# A helical minibinder against a bacterial DUF503 protein

## The starting interface

The target is a bacterial DUF503 domain-containing protein.

Target sequence: MHVGTCEIRLRLHQIDSLKAKRGICKSLVAQLRNRFNVSVSEVEHLDSKEYLGLGIGSVSSSKAVIDQSFMRILEVLSDDRRFEVEDYAQTYL

Starting binder, 84 residues: DEDLAREARRIKRALIRLFLEVVASEDFDEEELEELKKEIREMENKIEDPEEKASFARYARQFLRMLERHIERKERELERKQSQ

All structures and binding effects here come from computation, not measurement, and may be mistaken.

The binder lays two helices across a helix and a strand of the target. From binder helix 1, Ile16, Phe19 and Leu20 cover a patch formed by the target's Met71, Leu74 and Tyr88, while Arg13 pairs with the target's Glu75. Binder helix 3 runs from the target's Ser78 and Asp79 along its strand, from Glu84 to Tyr88. Every mutation below is made in the binder, on the best design so far.

## The target's strand and neighboring helix

What does Met66 to His do? The methionine lies along the target's strand, from Val85 to Tyr88. The mutant ranks far worse, and no reliable bound arrangement emerges. A rigid, polar ring probably cannot follow this surface as a flexible, nonpolar chain does.

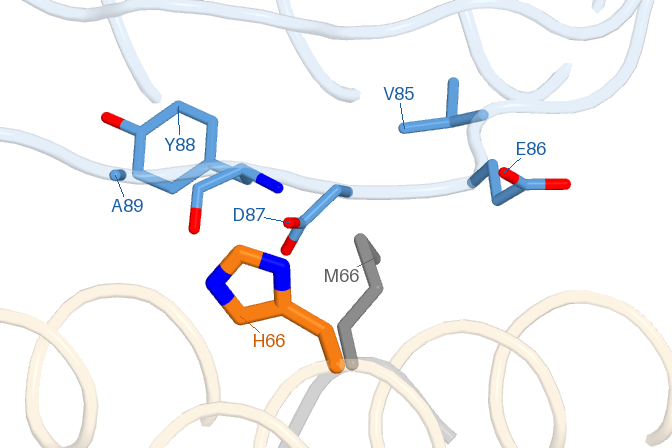
Met66 to His, overlaid on the earlier design's pose by target residues Val85 to Ala89, with the old side chain gray, the new one orange and the target blue. Only one of the repeated predictions is pictured each time, with dashes for its possible hydrogen bonds; the text goes by what most predictions agree on, which may be fewer bonds.

How do Lys12 to Gly, Ala24 to Ser and Arg69 to Lys fare together? Lys12 only grazes the target's Asp79, and Ala24 its Gln90. Arg69 hydrogen-bonds to the backbone of the target's Glu86, near the like charge of the target's Arg9. The mutant comes out ahead in the prediction, and all three mutations are kept. Gly12 has no lasting contact, Ser24 still grazes Gln90, and Lys69 rests on the target's Asp87. The binder's Arg13 switches its salt bridge to Asp79, and its Arg17 pairs with Glu75. Helix 1 may be settling differently, but no single mutation can be credited.

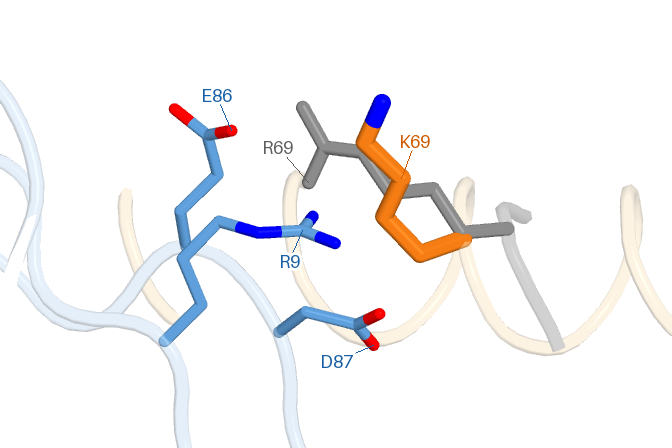
Arg69 to Lys, with the target's Arg9, Glu86 and Asp87.

What follows from Gly12 to Lys, Ile16 to Phe and Met66 to Leu? Gly12 has no regular partner. Ile16 touches the target's Leu74, Glu75 and Ser78, and Met66 spans its Leu74, Val85, Asp87 and Tyr88. The combination is computed to be strongly unfavorable. Lys12 brushes Glu75, Phe16 adds the target's Met71, and Leu66 trades Leu74 for Glu86. The binder's Arg13 and Arg17 both lose their salt bridges, though any of the mutations could be responsible.

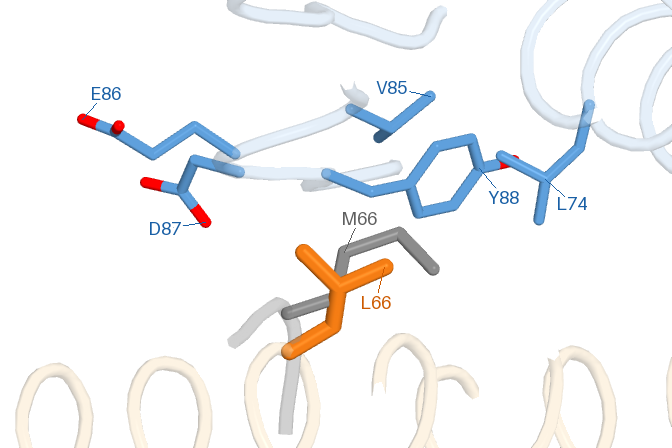
Met66 to Leu, with the target's Leu74 and Val85 to Tyr88.

And Ile16 to Phe alone? The isoleucine sits against Leu74, Glu75 and Ser78 on the target's helix. This mutant falls far behind in the prediction. Phe16 keeps only Ser78, the same two salt bridges break, and the binder's Leu20 leaves Leu74. The bulky ring likely disturbs how the two helices meet.

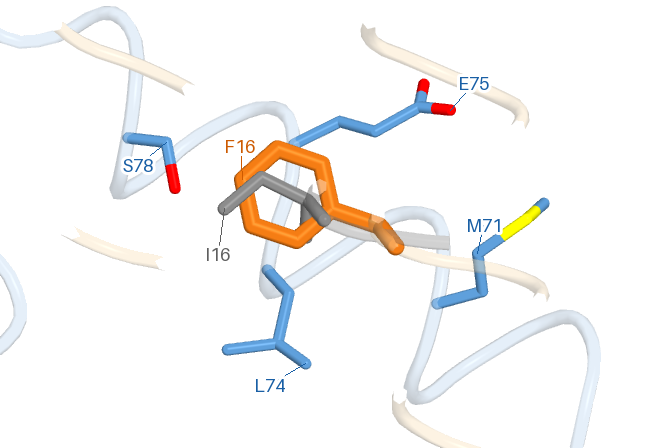
Ile16 to Phe, with the target's Met71, Leu74, Glu75 and Ser78.

## Around the target's Asp79

What happens with Arg13 to Tyr? The arginine forms a salt bridge with the target's Asp79. The mutant ranks better and becomes the best design so far. Tyr13 lies against the target's Glu75 and Asp79 and hydrogen-bonds to the latter, while the binder's Val23 regains a contact with the target's Gln90. A ring that covers surface while offering a hydroxyl seems to outweigh the lost salt bridges of the binder's Arg13 and Arg17.

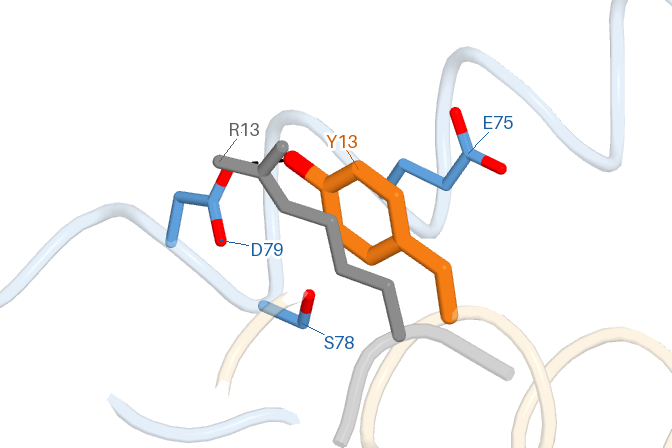
Arg13 to Tyr, with the target's Glu75, Ser78 and Asp79.

How does Arg58 to Lys compare? Arg58 hydrogen-bonds to the target's backbone at Ser78, Asp80 and Phe83, and leans on its Arg81 despite their like charges. The mutation is computed to be highly unfavorable, and the binder's placement becomes uncertain. Lysine keeps the charge, so what is missing is probably arginine's flat guanidinium group, which can reach several backbone oxygens at once.

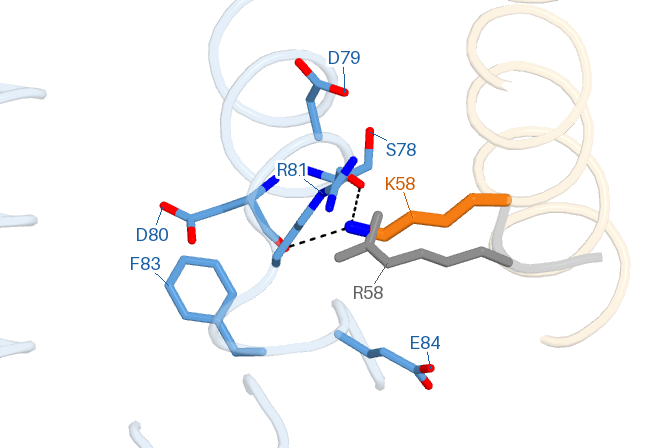
Arg58 to Lys, with the target's Ser78 to Arg81, Phe83 and Glu84.

## The nonpolar center and its surroundings

What comes of combining Asp1 to Ser, Leu4 to Ile and Ile16 to Phe? The first two residues have no stable contact, while Ile16 meets the target's Leu74 and Glu75. The result ranks much worse. Ser1 and Ile4 gain no partners, Phe16 lies on the target's Met71, Leu74 and Tyr88, and the binder's Tyr13 loses Glu75 and Asp79. Phe16 is the likeliest cause, given its earlier showing alone.

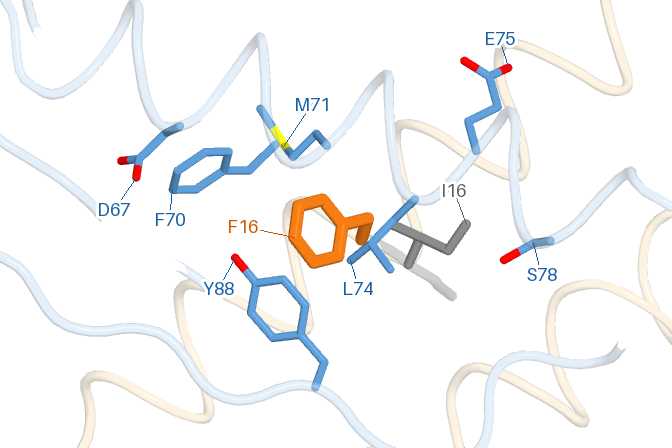
Ile16 to Phe, with target residues including Met71, Leu74, Glu75 and Tyr88.

What does Met66 to Leu do by itself? Here the methionine touches the target's Val85, Asp87 and Tyr88. The mutant comes out far behind in the prediction, without a dependable pose. Since nonpolar leucine fares poorly just as histidine does, the site appears to need methionine's slender, unbranched shape.

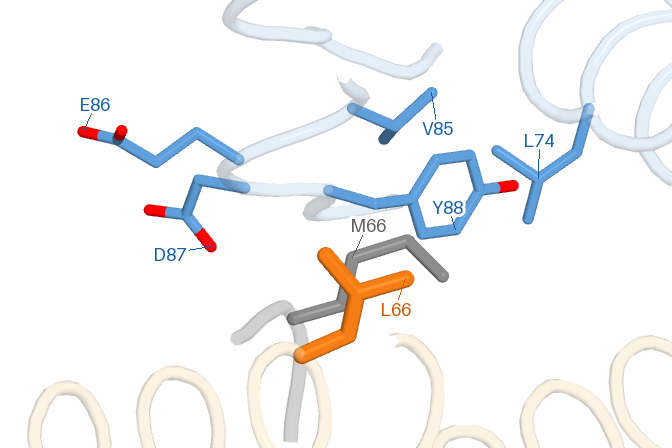
Met66 to Leu, with the target's Leu74 and Val85 to Tyr88.

Does Ser25 to Lys matter? The serine sits in a binder loop and makes no lasting contact with the target. The mutation is computed to be favorable and is carried forward. Lys25 has no partner either, but the binder's Arg58 gains a salt bridge with the target's Asp79, and its Met66 reaches the target's Leu74. Any benefit seems indirect, and the contacts do not show how it arises.

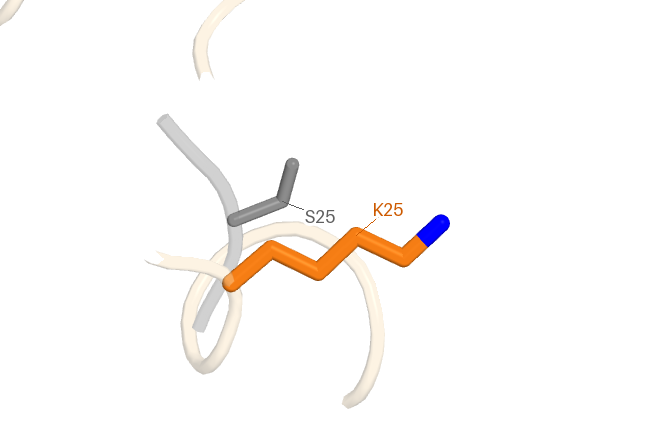
Ser25 to Lys, with no target residue near enough to draw.

## The target's loop and the helix before it

How does Arg58 to Glu fare? The arginine now binds the backbone of the target's Ser78, pairs with its Asp79 and rests against its Arg81. The mutant ranks far worse, and no convincing complex is modelled. Although glutamate might seem to suit Arg81, it cannot donate hydrogen bonds to backbone oxygens and would likely repel Asp79.

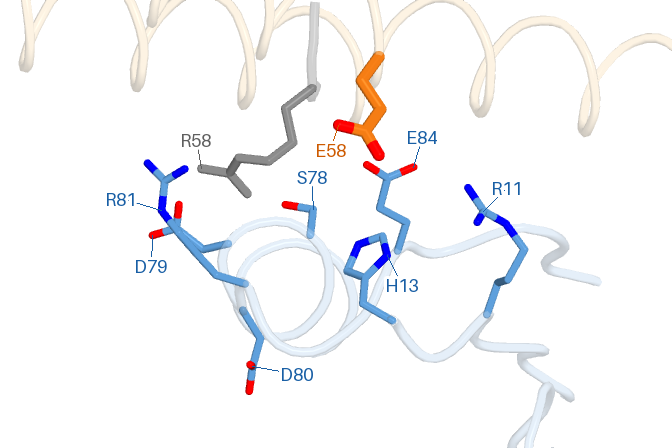
Arg58 to Glu, overlaid on the earlier design's pose, with target residues including Ser78, Asp79, Asp80 and Arg81.

What about Tyr13 to Ala, Arg58 to Lys and Glu77 to Gln? Tyr13 holds the target's Glu75 and Asp79, Arg58 engages its Ser78, Asp79 and Arg81, and Glu77 has no regular contact. Together they are computed to be very unfavorable, leaving the pose unresolved. Lys58 alone did as much earlier, so the effects of the other two cannot be separated.

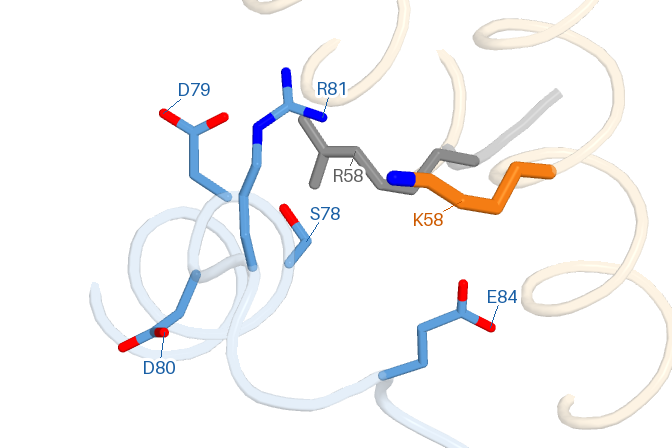
Arg58 to Lys, overlaid on the earlier design's pose, with the target's Ser78 to Arg81 and Glu84.

What is the effect of Gly12 to Lys alone? The glycine makes no consistent contact with the target. Restoring the starting residue puts the design far behind in the prediction. Lys12 finds no partner, while the binder's Arg9 loses the target's Asp79 and its Arg58 loses both the Asp79 salt bridge and its packing on the target's Arg81. Having no side chain here may let the neighboring residues settle around Asp79.

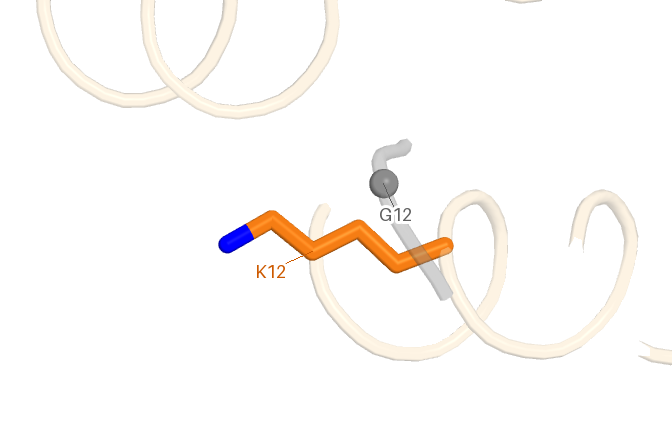
Gly12 to Lys, with no target residue within drawing distance.

Where do Gly12 to Lys, Arg17 to Ala and Phe19 to Ile lead? Gly12 has no partner, Arg17 lies on the target's Met71, and Phe19 on its Tyr88. This mutant ranks much worse, with no trustworthy placement. Two side chains shrink over the nonpolar patch, but Lys12 is costly by itself, so their share is unknown.

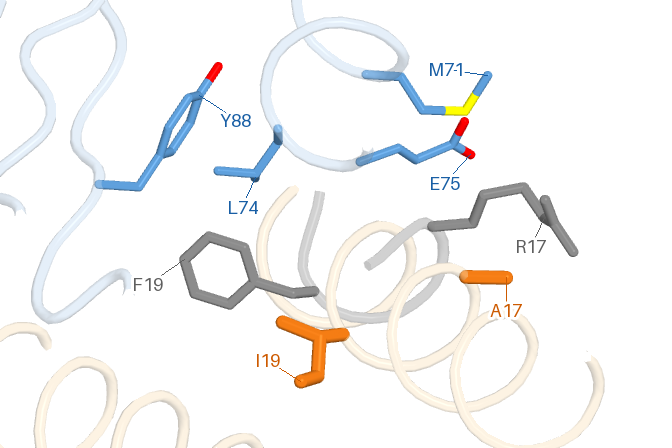
Phe19 to Ile and Arg17 to Ala, overlaid on the earlier design's pose, with the target's Met71, Leu74, Glu75 and Tyr88.

How does Ile16 to Phe behave alongside Tyr13 and Lys25? The isoleucine still contacts the target's Leu74 and Glu75. Once more the mutation is computed to be strongly unfavorable. Phe16 keeps both contacts and adds the target's Ser78, but the binder's Leu20 loses the target's Leu74 and its Val23 loses Gln90. The ring apparently fits at the expense of packing farther along helix 1.

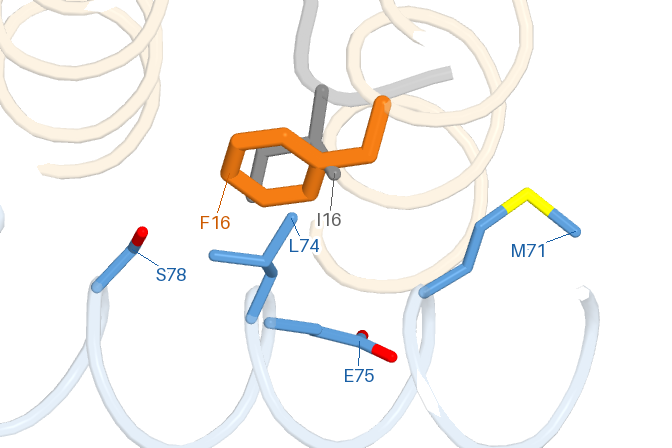
Ile16 to Phe, with the target's Met71, Leu74, Glu75 and Ser78.

What does Arg17 to Ala do on its own? The arginine rests on the target's Met71 and forms no salt bridge. The mutant comes out far behind in the prediction, and its position on the target is uncertain. Arginine's long stem probably covers Met71 in a way that a methyl group cannot.

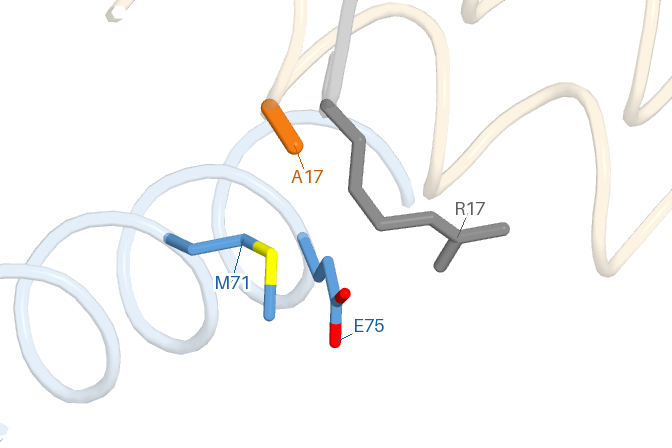
Arg17 to Ala, overlaid with the target's Met71 and Glu75.

## Helix 3 beyond the contact patch

What happens with Lys81 to Arg? This binder lysine has no persistent contact with the target. The mutant ranks worse. The new arginine has no partner either, while the binder's Val23 loses the target's Gln90 and its Arg58 loses the salt bridge with Asp79. Nothing in the contacts explains how so distant a mutation does this.

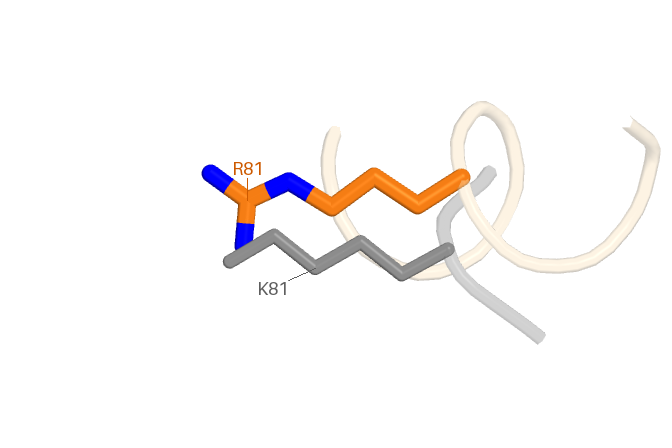
Lys81 to Arg, with no target residue close enough to show.

## The complete interface

The best design overall carries Lys12 to Gly, Arg13 to Tyr, Ala24 to Ser, Ser25 to Lys and Arg69 to Lys. It ranks far better than the start, and its interface is predicted with confidence.

Final sequence: DEDLAREARRIGYALIRLFLEVVSKEDFDEEELEELKKEIREMENKIEDPEEKASFARYARQFLRMLEKHIERKERELERKQSQ

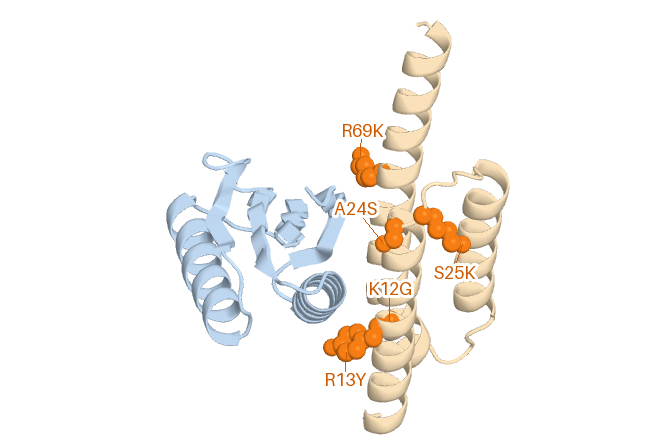
The final complex, with the target pale blue, the binder pale orange and the side chains that differ from the start as orange spheres.

## What this target wants from a binder

The predictions favor closely fitted cover for the target's Met71, Leu74 and Tyr88. The binder supplies it with compact Ile16, long Arg17 and flexible Met66, joined by Phe19 and Leu20, neither of which is tested alone.

Around the target's Asp79, they favor hydrogen-bond donors of particular shape: tyrosine at binder position 13, and at 58 an arginine that also grips the target's backbone. Glycine at 12 and lysine at 25 are preferred even without direct contacts. Along the target's strand, the binder's Arg61, Gln62, Lys69, Arg73 and Ser24 add modelled contacts whose individual worth is untested.

The predictions argue against lysine at binder position 12, phenylalanine at 16, alanine at 17, lysine or glutamate at 58, histidine or leucine at 66 and, less strongly, arginine at 81. At positions 16, 58 and 66, matching charge or nonpolar character is not enough, and the computed preference is for the side chain's shape as well.